# Interface variants of a minibinder against a predicted Corynebacterium glutamicum transcriptional regulator

The starting design is an 82-residue, three-helix minibinder that lays its first helix along a largely helical target, a predicted transcriptional regulator from Corynebacterium glutamicum. The target sequence may represent a single domain of that protein.

Target sequence: MSLKSFSSLAQSEKSTWSKEAKQDYEDASALITQELASRKALGQKLVKARKQRGVTQVQLAEASGVQQAEISKIERGLANPTFSTLESLASHLGLQFTFTESAA

Starting design: SQEEADTTEFLKLALGDARRGRKLIRRAKSLEKKERIRDKTFAKLDTLVSVLKEVVGSKDMIRQAEKAARRHKRSLRKAAAQ

Here is the predicted structure of the unmutated complex.
């Protein structure tokens, strides 16, 4: 079977769903969208800090003990790292975790 | 990119299926019915992974998808075990 895209097939399947199934998908969709946006934003901050210090991913891996491949995934928003991993990277990049209250 | 869009859609569908599965498991009155719902949901997740792998070439995206499916399966086992 020739597939055009996963998204295209998913759209055609949704037309057959019950109202409850559509609502469950919409709820899940919102959660995934927020999570991916957060991962991307975090990764972009790490890239910026690393480049400001003039260090490569390999050098950061050596300093932090986090594998270079994992750093690459985190910076691209493709990973769900542990807090320990994020703190190690952040400390070597001169970053501190803080919280701000959400407007929503 | 199209591969990113496809992987994102996979994540949404997989989470949706997992949440529905857990909801139905919690409603079920017998262990046997909980196990049937768990296994049906596993099959849906396996199908989503298989379809994504036919469309996406990126090994990183496939690994992300497989990892998410494994997390959902663990959650479903926990729900079915009471």
């Amino acid at each position: 079977m020739s597939l055009k895209s996963f998204s295209s097939l998913a759209q055609s399947e949704k037309s057959t769903w019950s109202k409850e199934a559509k609502q469950d998908y919409e709820d899940a969709s919102a959660l995934i969208t927020q999570e991916l946006a957060s991962r991307k934003a975090l990764g972009q901050k790490l890239v910026k800090a690393r480049k400001q210090r003039g260090v490569t991913q390999v050098q950061l891996a050596e300093a932090s003990g986090v594998q270079q491949a994992e750093i690459s995934k985190i910076e691209r928003g493709l990973a769900n790292p542990t807090f320990s991993t994020l703190e190690s990277l952040a400390s070597h990049l001169g970053l501190q975790f803080t919280f701000t209250e959400s407007a929503a | 990119s199209q591969e990113e869009a496809d992987t994102t859609e996979f994540l949404k569908l997989a989470l949706g299926d997992a949440r529905r599965g857990r909801k139905l498991i919690r409603r079920a009155k017998s262990l046997e019915k909980k196990e049937r719902i768990r296994d049906k949901t596993f099959a849906k997740l396996d199908t989503l992974v298989s379809v994504l792998k036919e469309v996406v070439g990126s090994k990183d995206m496939i690994r992300q998808a497989e990892k998410a499916a494994r997390r959902h399966k663990r959650s479903l086992r926990k729900a079915a075990a009471q």

Target Phe6 sits among side chains from binder helices 1 and 2. The middle of helix 1 covers a mostly nonpolar surface that includes target Trp17, Tyr25, Ala28, Leu31 and Ile32, and its basic far end faces target Glu20 and Asp24. From helix 3, binder Asp60 reaches target Arg76. All structures and changes in binding described here are computational predictions, not experimental observations.

Each design is made from, and compared with, the working design, meaning the best one up to that point.

## The Phe6 cluster and the face of helix 1

Design 1 combines F10N and K12M. Binder Phe10 rests against target Phe6, while binder Lys12 lies along target Tyr25, Ser29 and Ile32 and hydrogen-bonds to the serine. The pair is computed to be strongly unfavorable. No reliable placement of the binder emerges, so the new contacts are unknown. Loss of aromatic packing or of the hydrogen bond could be responsible, but the edits cannot be separated.

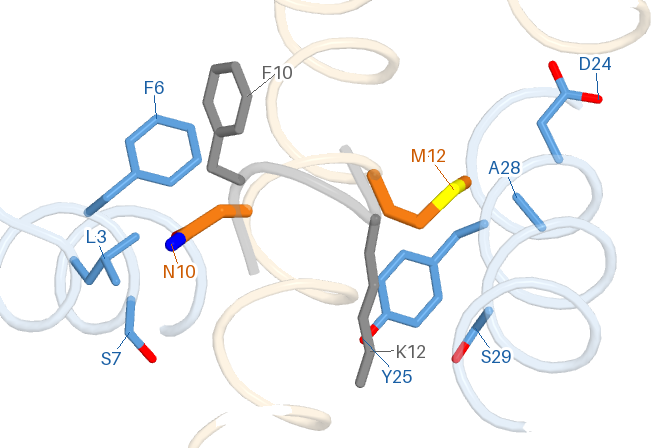
F10N and K12M near target Phe6, Tyr25 and Ser29, with old side chains in gray, new ones in orange and target residues in blue. Throughout, dashed lines are the polar contacts of just the one model drawn; only those that persist from model to model count as bonds in the text.

Design 2 carries R20H, at a binder arginine that touches target Ala21 and forms a salt bridge with Asp24. It is a better predicted binder and becomes the working design. His20 hydrogen-bonds to target Asp24 and packs against Glu20 as well as Ala21 and Asp24. The compact ring may fit this patch more closely than a long, flexible arginine. The gain comes even though binder Leu11 parts from target Leu36, and binder Asp60 from target Arg76.

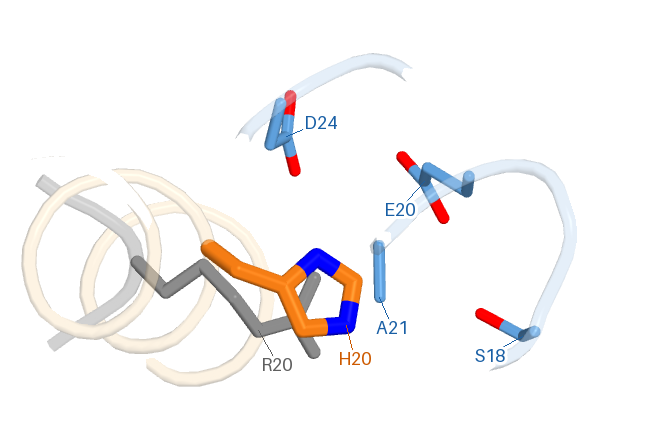
R20H beside target Ser18, Glu20, Ala21 and Asp24.

In design 3, Q2Y replaces a glutamine near the binder's N terminus that only grazes target Ser5. The variant scores far below the working design, and its binding arrangement cannot be modelled with confidence. The glutamine's marginal contact does not explain so large an effect.

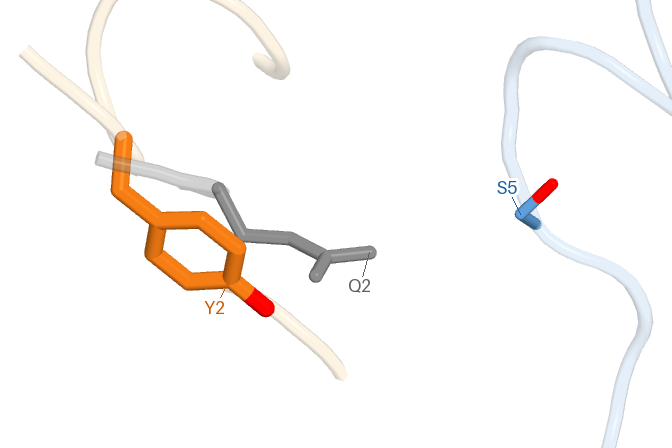
Q2Y next to target Ser5.

Design 4 pairs T8L with V51L. Binder Thr8 contacts target Leu36, and binder Val51, on helix 2, contacts target Phe6 and Leu9. Together the edits are predicted to be harmful. Both leucines keep those partners, but binder Leu11, Lys12 and Leu13 lose their packing with target Ile32, Tyr25 and Ala10, respectively. Added bulk at either site may ease helix 1 away from the target.

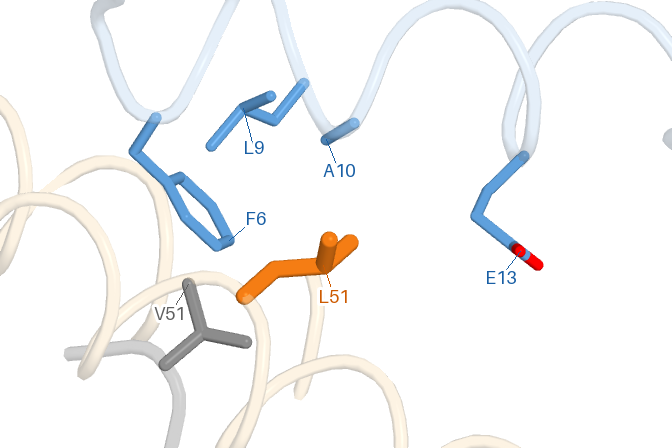
V51L with target Phe6, Leu9, Ala10 and Glu13.

The edit in design 5, L13V, shortens a binder leucine that sits among target Phe6, Ala10, Trp17 and Tyr25. It is predicted to be harmless but offers no clear gain, and it is not carried forward. Val13 retains only target Trp17 and Tyr25, which suggests that reaching Phe6 and Ala10 from this position is dispensable.

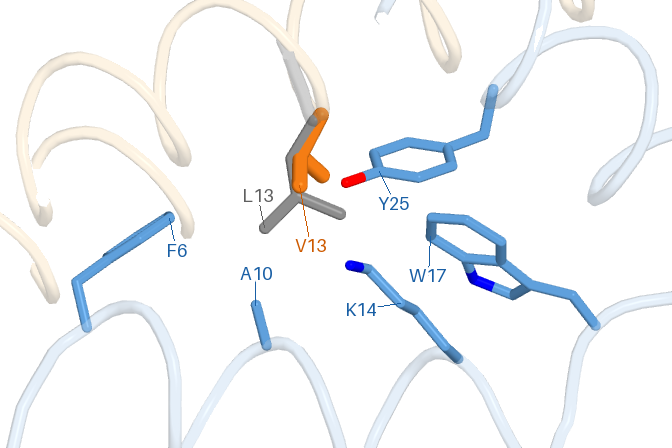
L13V among target Phe6, Ala10, Lys14, Trp17 and Tyr25.

Design 6 introduces L52Y on helix 2, where the leucine leans against target Phe6. The result is a poorer predicted binder. Tyr52 still meets Phe6, so the contacts give no clear cause, although a larger ring with a polar hydroxyl may be harder to accommodate in this nonpolar cluster.

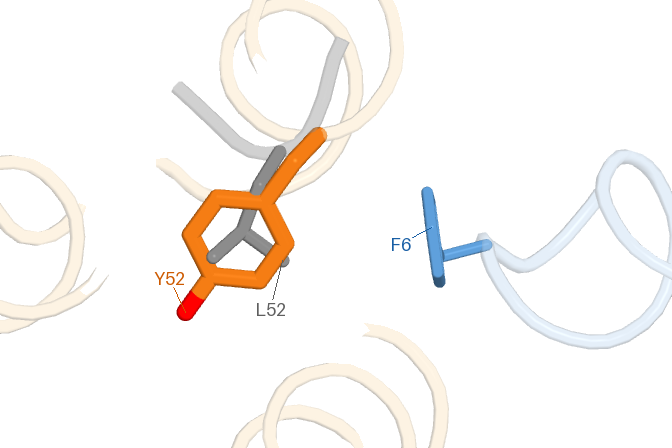
L52Y against target Phe6.

## Helix 2, helix 3 and the connecting loop

Design 7 places S58D in the loop before helix 3, where the serine has no lasting contact with the target. The edit is computed to be strongly favorable and joins R20H in the working design. Asp58 forms a salt bridge with target Arg76, and binder Asp60 regains its bridge to the same arginine. Farther away, binder Glu4 pairs with target Lys40 and binder Leu11 returns to target Leu36. Anchoring the loop by complementary charge probably steadies the binder as a whole.

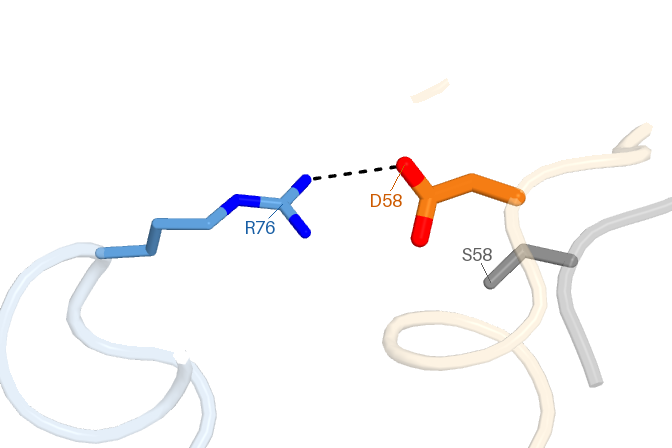
S58D beside target Arg76.

Design 8 combines V51G, which removes the side chain touching target Phe6 and Leu9, with R63E, which reverses the charge of a helix 3 residue lacking a steady target partner. It scores above the working design, and both edits are carried forward. Glu63 forms a salt bridge with target Lys73, while Gly51 hardly reaches the valine's former partners. Binder Leu13 adds contact with target Lys14, binder Asp17 comes near target Glu13, and binder Asp6 loses its packing on target Ser5 and its hydrogen bonds to the backbone of Phe6 and Ser7. The new charge pair is a plausible source of the gain, as is extra room near Phe6, but neither edit is tested alone.

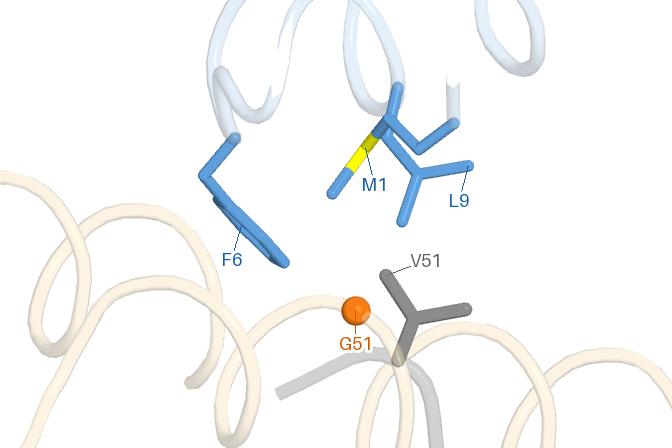
V51G with target Met1, Phe6 and Leu9.

## The middle of helix 1 and flanking sites

Design 9 carries D17Y, at the binder aspartate that now lies close to the like-charged target Glu13. The change is computed to be roughly neutral and is not retained. Tyr17 hydrogen-bonds to target Glu13 and Trp17 and packs against the tryptophan, and binder Lys44 gains a salt bridge to Glu13. These attractive-looking contacts bring no net predicted benefit, perhaps because the polar groups must give up water to make them.

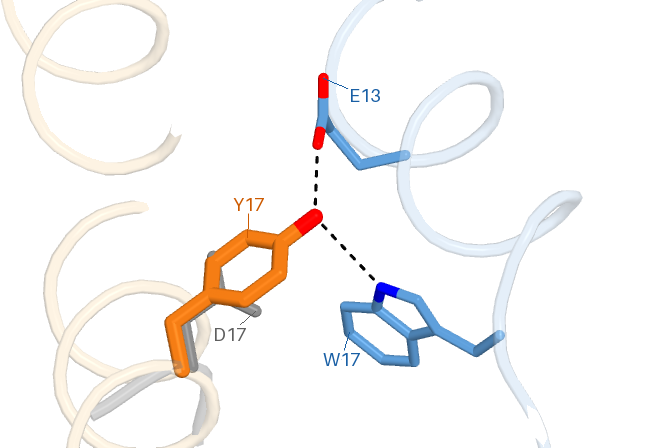
D17Y near target Glu13 and Trp17.

In design 10, L15N puts an amide in place of the binder leucine that covers target Ala28, Leu31 and Ile32. This is predicted to be very harmful. Asn15 only brushes Ile32, the binder shifts on the target, and binder Leu11 also loses Ile32. A short polar side chain is a poor match for this hydrophobic patch, and the leucine probably helps hold helix 1 in register.

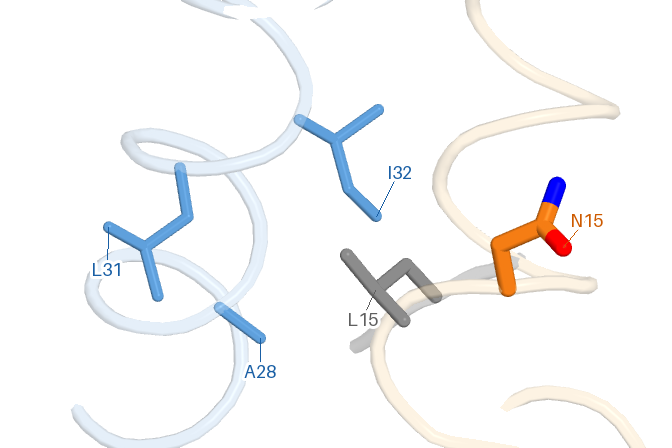
L15N facing target Ala28, Leu31 and Ile32.

Design 11 makes the edit F10Y, adding a hydroxyl to the binder ring that contacts target Phe6. It scores level with the working design, which keeps Phe10. Tyr10 preserves the contact with Phe6. This fits the idea that a ring is useful here, though it does not establish that F10N causes the drop in design 1.

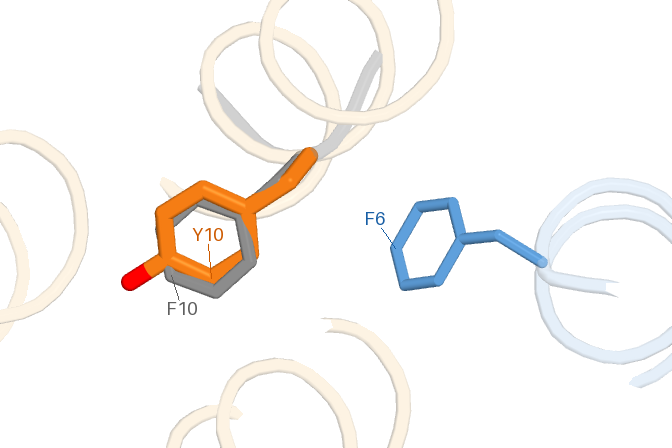
F10Y against target Phe6.

Design 12 joins L15H to E63H, altering both the leucine on target Ala28, Leu31 and Ile32 and the glutamate paired with target Lys73. It is a much poorer predicted binder, with no dependable bound arrangement. A polar residue at binder position 15 is a likely liability, as in design 10, but removing the negative charge opposite Lys73 may also contribute.

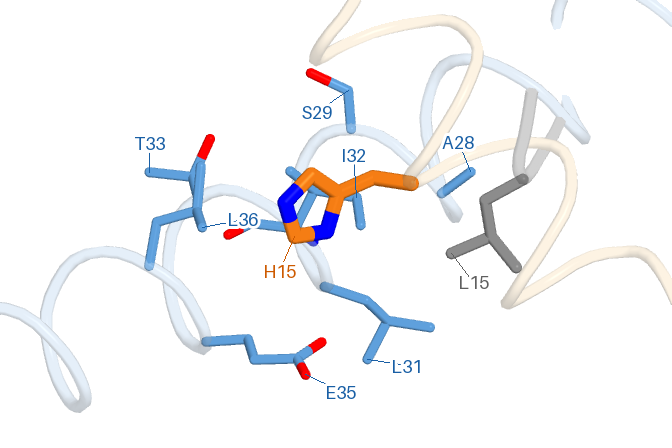
L15H, overlaid on the working design's pose, near target Ala28, Leu31, Ile32 and Leu36.

Design 13 contains E9F and M61F. Binder Glu9 packs against target Phe6, forms a salt bridge with Lys14 and hydrogen-bonds to Tyr25, while binder Met61 touches target Leu78. The combination is computed to be unfavorable. Phe9 lies against target Phe6, Ser7, Ala10 and Tyr25, Phe61 keeps Leu78, and binder Leu13 loses target Lys14. The broader packing may not repay the lost polar interactions, although M61F could share in the cost.

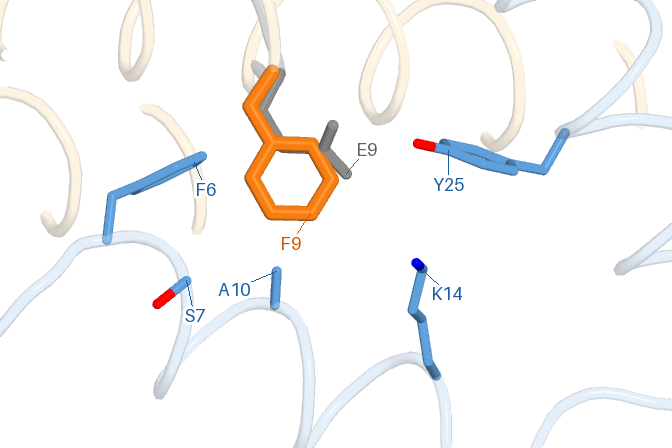
E9F among target Phe6, Ser7, Ala10, Lys14 and Tyr25.

Design 14 changes the same glutamate alone, with E9W replacing the partner of target Phe6, Lys14 and Tyr25. It scores below the working design. Trp9 contacts target Phe6, Ser7 and Ala10 but makes neither the salt bridge nor the hydrogen bond, and binder Leu13 again loses Lys14. Both aromatic variants thus suggest that this site is better served by a carboxylate than by more nonpolar surface.

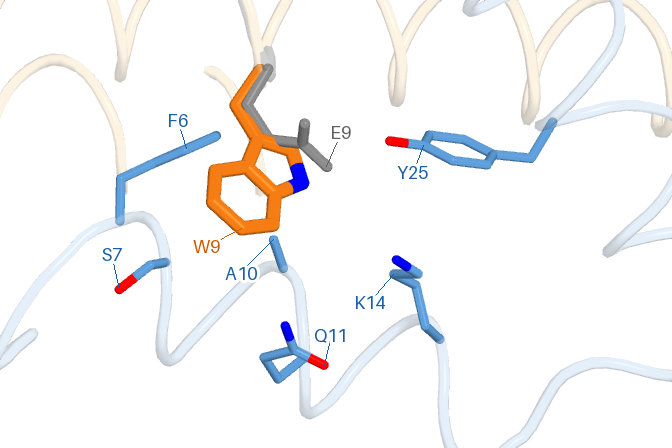
E9W with target Phe6, Ser7, Ala10, Lys14 and Tyr25.

In design 15, G16V adds a branched side chain where the binder's glycine makes only glancing contact with target Asp24, Tyr25 and Ala28. The edit is predicted to be strongly harmful. Val16 meets target Trp17 and Tyr25, and binder Glu9 gains packing on Tyr25. However, binder Leu15 loses target Leu31, and binder His20 loses its packing on target Glu20 and Ala21. The valine probably acts as a wedge where glycine lets the helices approach closely.

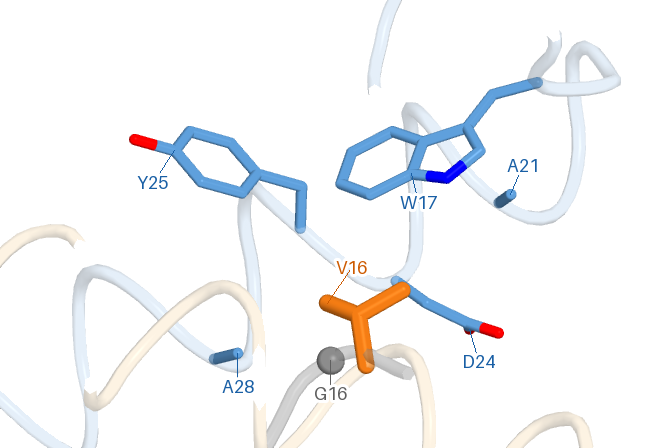
G16V near target Trp17, Ala21, Asp24, Tyr25 and Ala28.

Design 16 combines L13Y and R27S. Binder Leu13 contacts target Phe6, Ala10, Lys14, Trp17 and Tyr25, and binder Arg27 forms a salt bridge with target Glu20. The variant is a poorer predicted binder. Tyr13 keeps only Ala10, Trp17 and Tyr25, and Ser27 has no stable partner. Binder Glu9 also loses its bridge to target Lys14, while binder Asp17 moves away from target Glu13. Crowding by the tyrosine, loss of the arginine's charge pair, or both could account for the result.

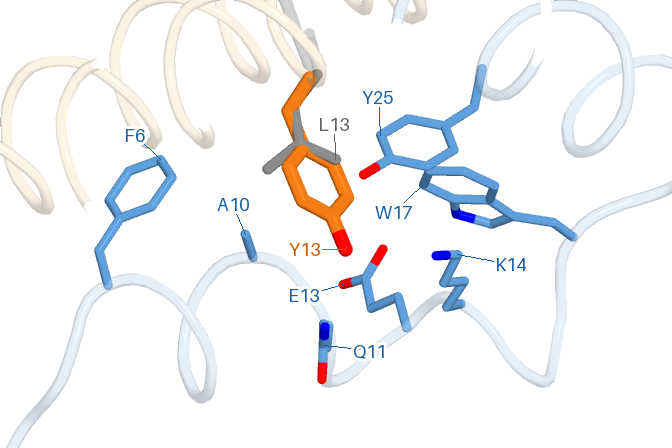
L13Y among target Phe6, Ala10, Lys14, Trp17 and Tyr25.

## The whole interface

The best design overall is design 8, which carries R20H, V51G, S58D and R63E. It is a far better predicted binder than the starting design, and its interface is modelled with confidence.

Final design: SQEEADTTEFLKLALGDARHGRKLIRRAKSLEKKERIRDKTFAKLDTLVSGLKEVVGDKDMIEQAEKAARRHKRSLRKAAAQ

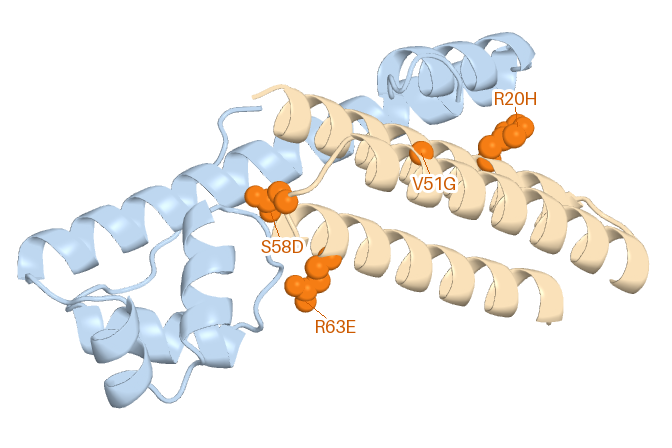
The final complex, with the target in pale blue, the binder in pale orange and the side chains that differ from the start as orange spheres.

The predictions favor a closely seated helix 1, with a hydrophobic Leu15 on target Ala28, Leu31 and Ile32, a minimal residue at position 16, and an acidic Glu9 that engages target Lys14 and Tyr25. Binder position 13 accepts leucine or valine against target Trp17 and Tyr25, and histidine is preferred to arginine at position 20. Around target Phe6, either phenylalanine or tyrosine serves at binder position 10, and leucine is preferred to tyrosine at 52.

At the edges, the predictions favor complementary charge, most clearly binder Asp58 alongside Asp60 opposite target Arg76. Binder Glu63 opposite target Lys73, binder Arg27 opposite target Glu20 and the small binder Gly51 are supported only by paired edits. The changes to avoid are a polar residue at binder position 15, bulk at 16, an aromatic ring in place of Glu9, the joint enlargement of positions 8 and 51, and, for reasons the contacts do not reveal, tyrosine at position 2.